Researcher: Which surface of the target does this minibinder cover?

Modeller: A stretch of strands rich in methionine and histidine, with adjoining loops, on a copper(I)-binding protein from Pleionea mediterranea. All structures and outcomes here are computed, not measured.

Researcher: The target sequence is: MGFTQLSASEAESKQDSNLENKQDSKQDTEILKIENAWVRSVLPVQRSTAMYMTLTNHSSTAVELLEVTLDIAKHSMMHQTVEQEGVSSMKHQSSITLAPKQTVEFNPGGLHVMLMGLNHPVSEQQVVNGVLHFSDGSKQKFTVPVKSAE

The 70-residue starting binder is: DDEFYELMDQFLHFLQIKLNSKNAEEILNYFISEFRKILESVDEGDEDREFVEEDIEAVEYLLRQKRKRQ

Predicted structure:
């Protein structure tokens, strides 16, 4: 194994057994296709950041996303930038419904997942674990890299 | 508290695109003033209090960095 067992940063891989079991599962059992997901790296002093992604509902039924949580943050919520008559404001999104075959994009300056109470500094090359929570009680686990916005 | 979360979103957007602007210090002073007002209205046991304090700390750090580079 080209894997050291001494680094604290490598302790994150000890949950791989759940992910490995999922790798053997049927691929078309995904609830939403997740593409281009990333968490914004921030200055060490910052305790909040944002996550972005593209979600596609490939199924024939509508899916309602209620919440996105990440293991690095104590609190999260979905927000949308809204501009109306030249005034910019943020609107909390209590849920997002994806119609059959609909794609929803979370982009800087638009819809995003706000992450608060980061439990340690968030830096590039870090991969973090998250969960999508749906209105029917189902959940979808995912991993997401930390990247700089440029 | 919707007021806090809205201000927090604005702060994140500012950090993304306006931190290097000419008026960044003025904008940082605005944010710290607004976060402090929110902190005064938040109950001591409210779990959001910790997040408000964290944002104030971040703004204070950034203001110190701007003043050093004068």
């Amino acid at each position: 194994m080209g894997f050291t067992q001494l680094s604290a940063s490598e302790a994150e891989s000890k949950q791989d057994s759940n992910l490995e079991n999922k790798q053997d599962s049927k691929q078309d059992t995904e609830i939403l296709k997740i593409e281009n997901a990333w968490v914004r790296s921030v200055l060490p002093v910052q305790r909040s950041t944002a996550m972005y992604m593209t979600l596609t509902n490939h199924s024939s039924t509508a899916v309602e996303l209620l919440e996105v949580t990440l293991d690095i943050a104590k609190h999260s919520m979905m927000h949308q930038t809204v501009e109306q008559e030249g005034v910019s404001s943020m609107k909390h999104q209590s849920s997002i419904t994806l119609a059959p075959k609909q794609t929803v994009e979370f982009n800087p300056g638009g819809l995003h997942v706000m992450l608060m109470g980061l439990n340690h500094p968030v830096s590039e090359q870090q991969v973090v674990n998250g969960v999508l929570h749906f209105s029917d009680g189902s959940k979808q686990k995912f991993t997401v890299p930390v990247k700089s916005a440029e | 508290d919707d007021e806090f979360y809205e201000l927090m979103d604005q702060f994140l957007h500012f950090l993304q695109i306006k931190l290097n602007s000419k008026n960044a210090e003025e904008i940082l002073n605005y944010f710290i003033s607004e976060f402090r007002k929110i902190l005064e209205s938040v109950d001591e046991g409210d779990e959001d209090r910790e997040f408000v304090e964290e944002d104030i700390e971040a703004v204070e750090y950034l203001l110190r960095q701007k003043r050093k580079r004068q």

Each trial edits the incumbent, the best binder so far. The first puts glutamate in place of Gln10, asparagine in place of Gln16 and phenylalanine in place of Ala58. What happens?

Modeller: Gln10 has no steady partner, Gln16 grazes target Arg40, and Ala58 rests on target Val45. The variant ranks worse, with no reliable pose to explain why.

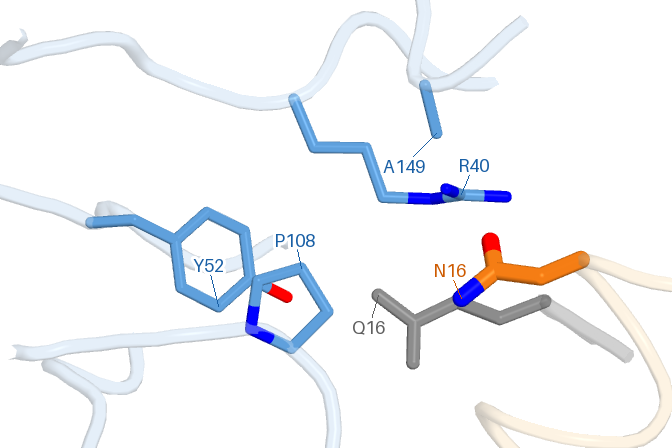
Asparagine (orange) in place of Gln16 (gray), overlaid on the earlier pose near target Arg40 and Tyr52 (blue). In every panel, a dashed line is a polar contact in that particular model; the text counts only contacts that most of the models share.

Researcher: And lysine in place of Gln16 alone, beside target Arg40?

Modeller: A large predicted loss. The binder's placement becomes uncertain, possibly because the two positive charges repel.

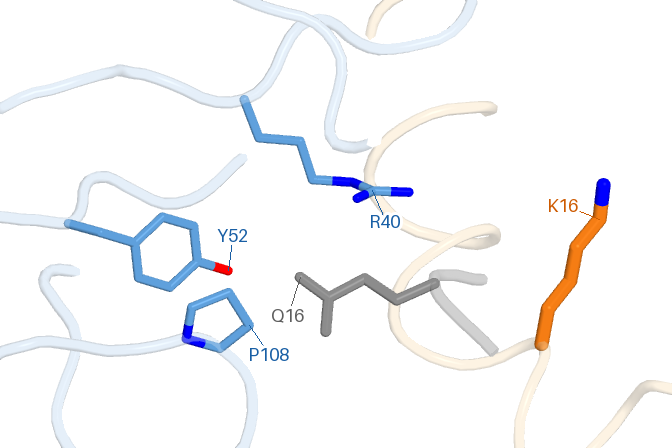
Lysine in place of Gln16, overlaid on the earlier pose near target Arg40.

Researcher: What about leucine in place of Ile32, in helix 2?

Modeller: Ile32 makes no steady target contact. The replacement ranks better and becomes the incumbent. Leucine makes none either, so contacts don't explain the gain.

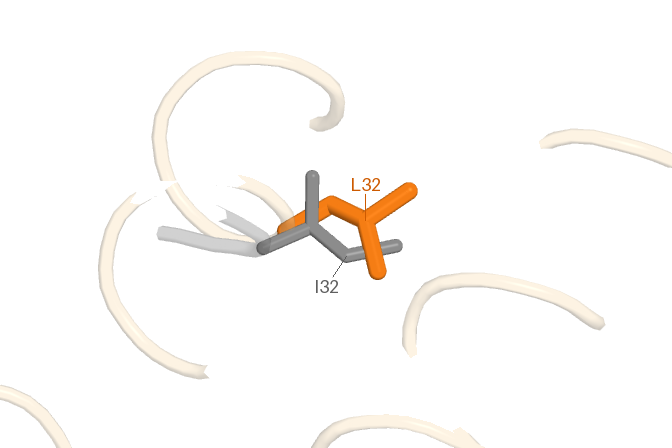
Leucine in place of Ile32, with no target residue nearby.

Researcher: Glutamine in place of Asp9, with leucine in place of Phe51?

Modeller: Asp9 hydrogen-bonds to target His79 and His112, while Phe51 lies against target Lys74, His75, Met116 and Gly117. The pair comes out far behind, without a dependable pose. Either site could be responsible.

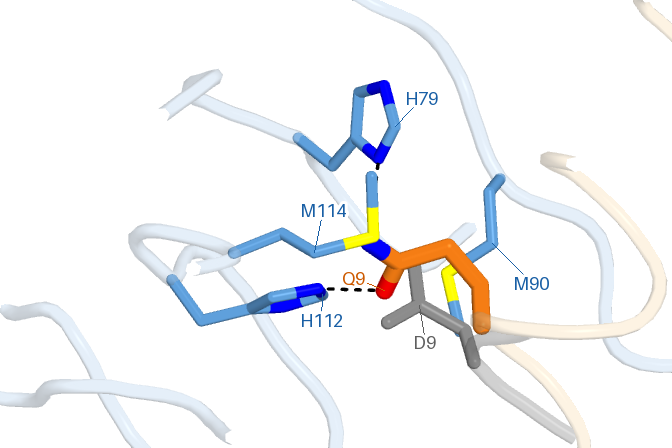
Glutamine in place of Asp9, near target His79 and His112.

Researcher: Alanine in place of Asp9, with asparagine in place of Gln16?

Modeller: Asp9 also touches target Met90 and Met114, and Gln16 now rests on target Arg40. The calculation strongly disfavors this, leaving the pose unsettled. Alanine's side chain cannot hydrogen-bond to the histidines, which may contribute.

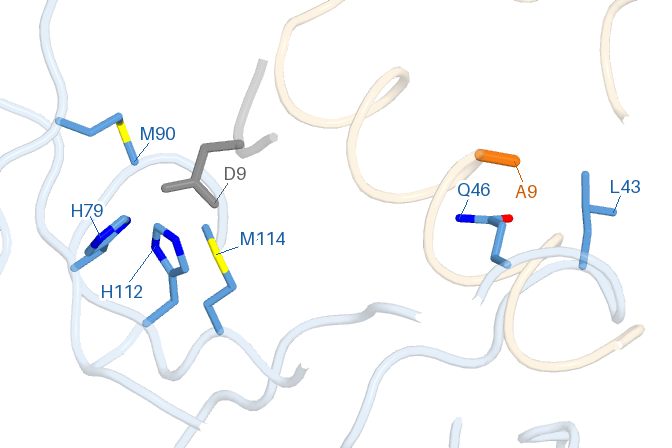
Alanine in place of Asp9, overlaid on the earlier pose near target His79 and His112.

Researcher: Glutamate in place of both Asp2 and Asp43, and isoleucine in place of Met8?

Modeller: Asp2 brushes target His92, Met8 sits on target Met114 and Met116, and Asp43, in a loop, has no steady partner. This is a predicted gain, and all three are kept. Their own contacts are unchanged, but binder Tyr5 gains target His75, while binder Glu6 hydrogen-bonds to the backbone of target Met90 and binder Gln10 leans on that methionine. Helix 1 may seat better, though no single replacement can be credited.

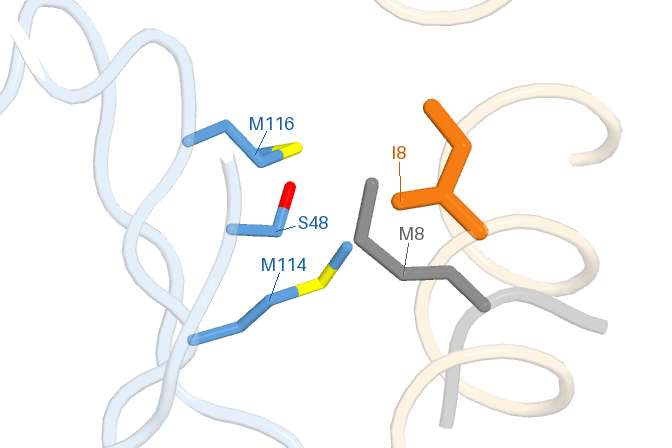
Isoleucine in place of Met8, near target Met114 and Met116.

Researcher: Asparagine in place of Leu12, and leucine in place of Asp55?

Modeller: Leu12 covers target Ser48 and Thr49, and Asp55 just reaches that serine. The variant ranks far worse and cannot be reliably placed. Burying a polar amide where leucine sat may be costly.

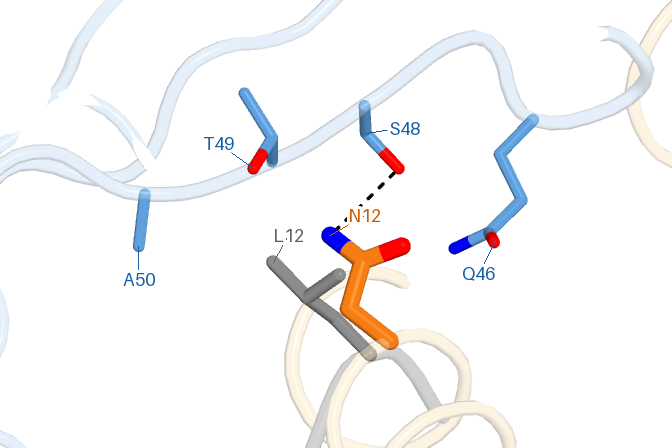
Asparagine in place of Leu12, near target Ser48 and Thr49.

Researcher: How about methionine in place of Glu6, and tryptophan in place of Glu54?

Modeller: Glu6 holds the backbone of target Met90, and Glu54 lies along target Arg47. This comes out behind in the prediction. Met6 touches target Ser89 and Met90 without the hydrogen bond, and Trp54 touches target Arg47 and Gly117. Binder Gln10 and His13 lose target Met90, and binder Tyr5 trades target His75 for Met114, suggesting that helix 1 shifts.

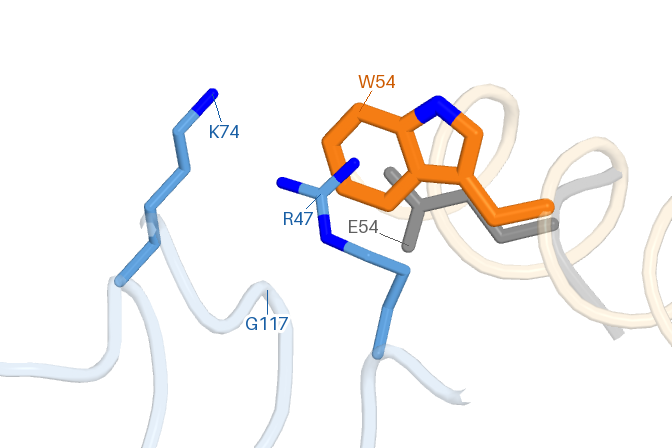
Tryptophan in place of Glu54, near target Arg47 and Gly117.

Researcher: Alanine in place of Leu15, aspartate in place of Glu50, and methionine in place of Phe51?

Modeller: Leu15 meets target Gln46, Glu50 forms a salt bridge with target Lys74, and Phe51 covers target His75, Met116 and Gly117. The result is a predicted loss. Ala15 only skims the glutamine, Asp50 loses the bridge, Met51 misses the glycine, and binder Tyr5 leaves target His75. The smaller side chains probably lack reach.

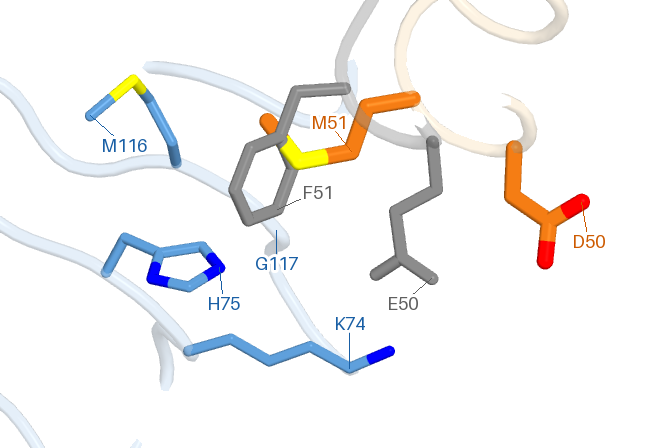
Methionine in place of Phe51 and aspartate in place of Glu50, near target Lys74 and His75.

Researcher: Glutamate in place of His13, by itself?

Modeller: His13 rests on target Met90. The replacement is disfavored, although glutamate keeps that contact. Its charge may sit poorly near target Glu83.

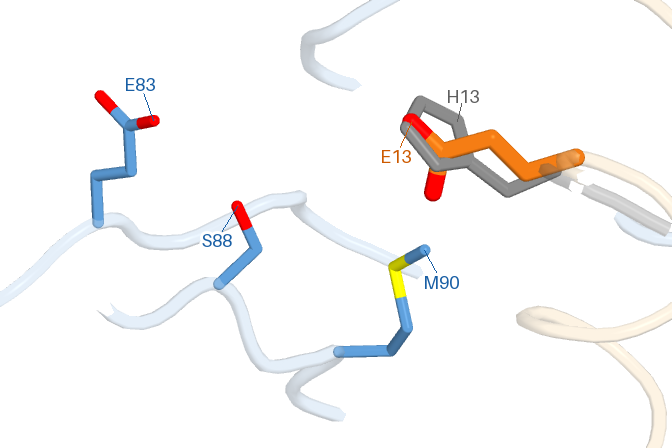
Glutamate in place of His13, near target Glu83 and Met90.

Researcher: Arginine in place of Tyr5, aspartate in place of Glu6, and leucine in place of Glu50?

Modeller: Tyr5 spans target His75, Met77 and Met116, while the glutamates hold target Met90 and Lys74. The predicted loss is large, and no clear pose emerges. Removing both an aromatic ring and a salt bridge could explain it.

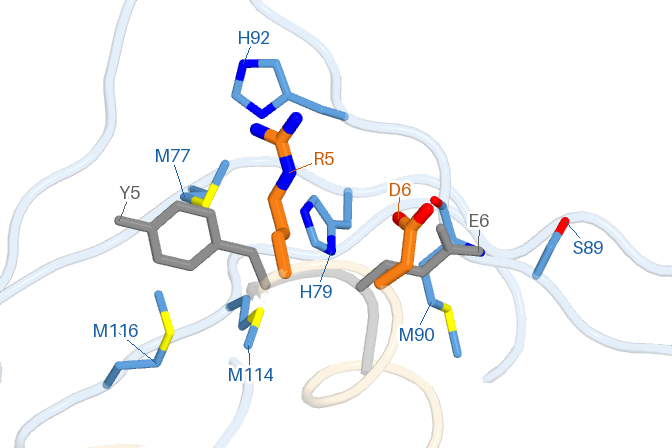
Arginine in place of Tyr5 and aspartate in place of Glu6, overlaid on the earlier pose near target Met77 and Met90.

Researcher: Glutamine in place of Glu6, valine in place of Asp9, and asparagine in place of His13?

Modeller: All three originals touch target Met90. This trial ranks far worse, with the pose in doubt. Valine cannot reproduce aspartate's bonds to the target histidines, a plausible contributor.

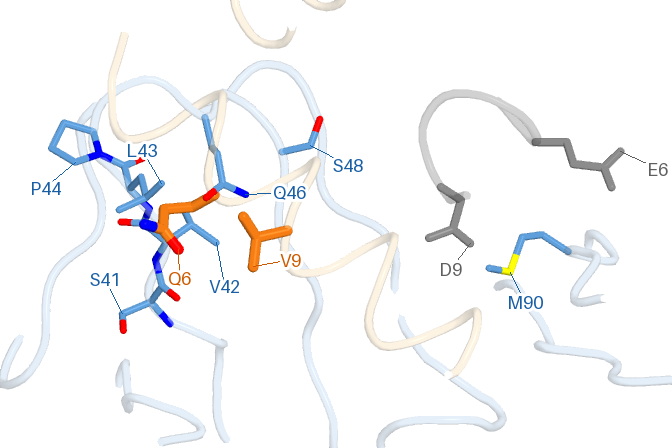
Valine in place of Asp9 and glutamine in place of Glu6, overlaid on the earlier pose, with target Leu43 and Met90.

Researcher: Tryptophan in place of Ile8, and tyrosine in place of both Gln16 and Glu50?

Modeller: Ile8 sits on target Met114 and Met116, Gln16 meets target Arg40, and Glu50 pairs with target Lys74. The variant falls far behind and has no trustworthy pose. Crowding by the rings or the missing charge may be responsible.

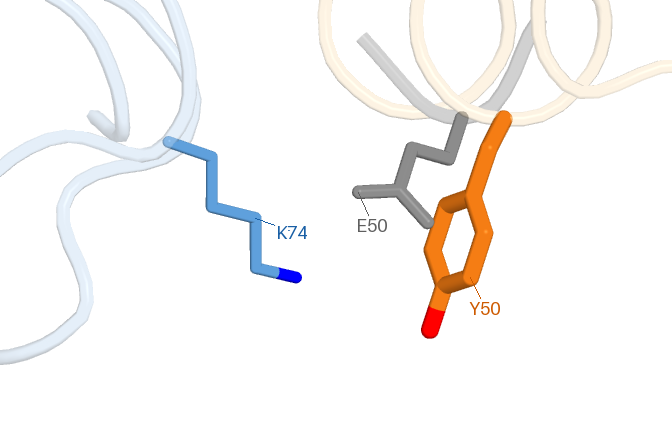
Tyrosine in place of Glu50, overlaid on the earlier pose near target Lys74.

Researcher: Valine in place of Tyr5, threonine in place of Asp9, and arginine in place of Gln10?

Modeller: Tyr5 and Asp9 engage the target's histidines and methionines, and Gln10 touches target Met90. This is heavily disfavored, and the placement is unresolved. Short, branched side chains may substitute poorly for the ring and the carboxylate.

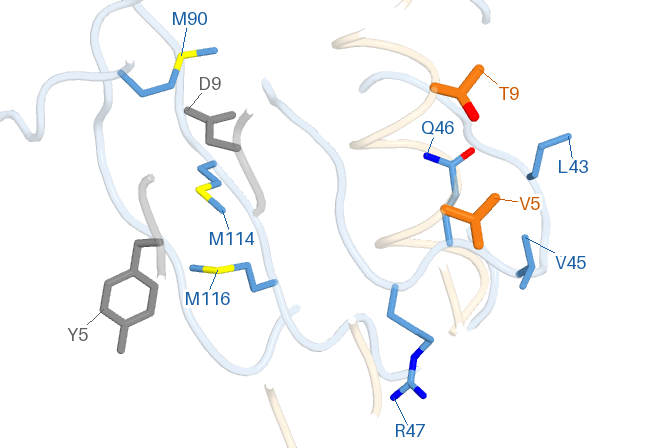
Threonine in place of Asp9 and valine in place of Tyr5, overlaid on the earlier pose, with target Met114 and Met116.

Researcher: Serine in place of Glu2, and asparagine in place of both Asp9 and Gln16?

Modeller: Glu2 grazes target His92, Asp9 bonds to target His79 and His112, and Gln16 meets target Arg40. A large predicted loss follows, without a settled pose. Asparagine resembles aspartate in shape, so charge may matter at position 9, but the accompanying replacements cloud that inference.

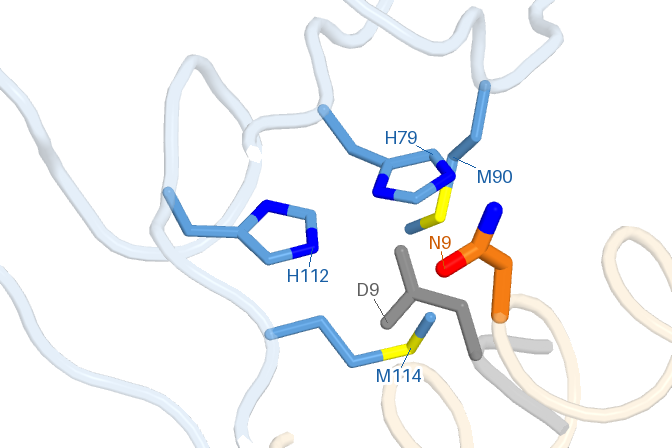
Asparagine in place of Asp9, near target His79 and His112.

Researcher: Isoleucine in place of Phe4, and glutamine in place of Glu54?

Modeller: Phe4 has no steady target partner, and Glu54 lies along target Arg47. The pair comes out far ahead and becomes the incumbent. Ile4 remains unpartnered and Gln54 keeps the arginine, so contacts reveal neither the reason nor which replacement matters.

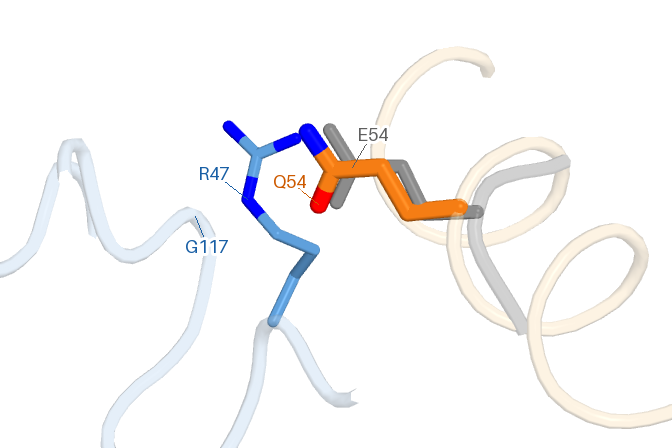
Glutamine in place of Glu54, near target Arg47 and Gly117.

Researcher: Valine in place of Glu6, asparagine in place of Asp9, and serine in place of Gln16?

Modeller: On the target, the originals hold Met90, the histidine pair and Arg40, respectively. The variant ranks far worse. Val6 touches target Ser89 and Met90, and Asn9 touches target Met90 and Met114, but both positions lose their hydrogen bonds, a likely cause. Ser16 scarcely reaches the arginine, and binder Glu2, Gln10 and Leu12 also lose contacts.

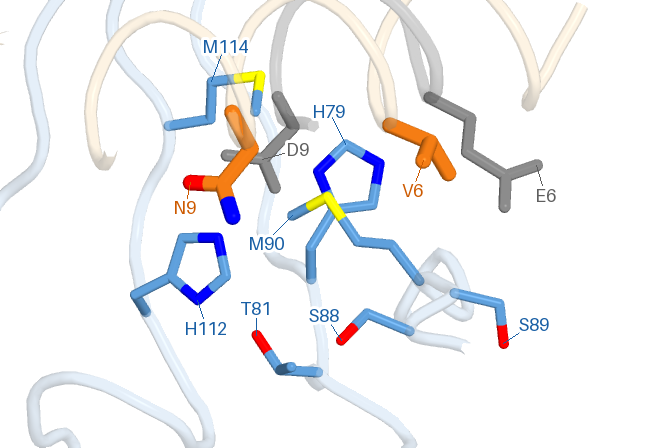
Asparagine in place of Asp9 and valine in place of Glu6, near target His79, Met90 and His112.

Researcher: Which design is best overall?

Modeller: The one carrying Glu2, Ile4, Ile8, Leu32, Glu43 and Gln54. It ranks far better than the start, with a confidently predicted interface: DEEIYELIDQFLHFLQIKLNSKNAEEILNYFLSEFRKILESVEEGDEDREFVEQDIEAVEYLLRQKRKRQ

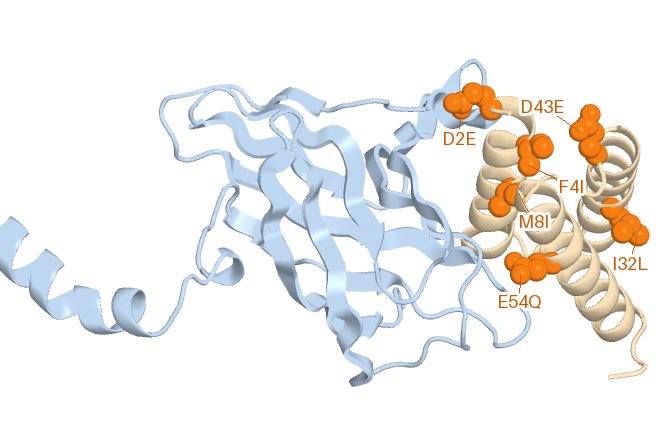
The final complex, with the target pale blue, the binder pale orange and the changed side chains as orange spheres.

Researcher: What does this target want from a binder?

Modeller: On helix 1, the predictions favor Asp9 facing target His79 and His112. Every variant lacking it falls far behind, though it is never replaced alone. Around it they favor aromatic Tyr5 and aliphatic Ile8 on the target's methionines, nonpolar Leu12 and Leu15, and Glu6 bonding to the backbone of target Met90. On helix 3 they favor acidic Glu50 reaching target Lys74, with aromatic Phe51 alongside. These preferences rest on combined replacements. Leu32, and Ile4 together with Gln54, are also favored, for unclear reasons.

The clearest things to avoid are lysine at binder position 16 and glutamate at 13, each disfavored alone. Combinations that shorten the contacting side chains or add bulky rings also rank worse.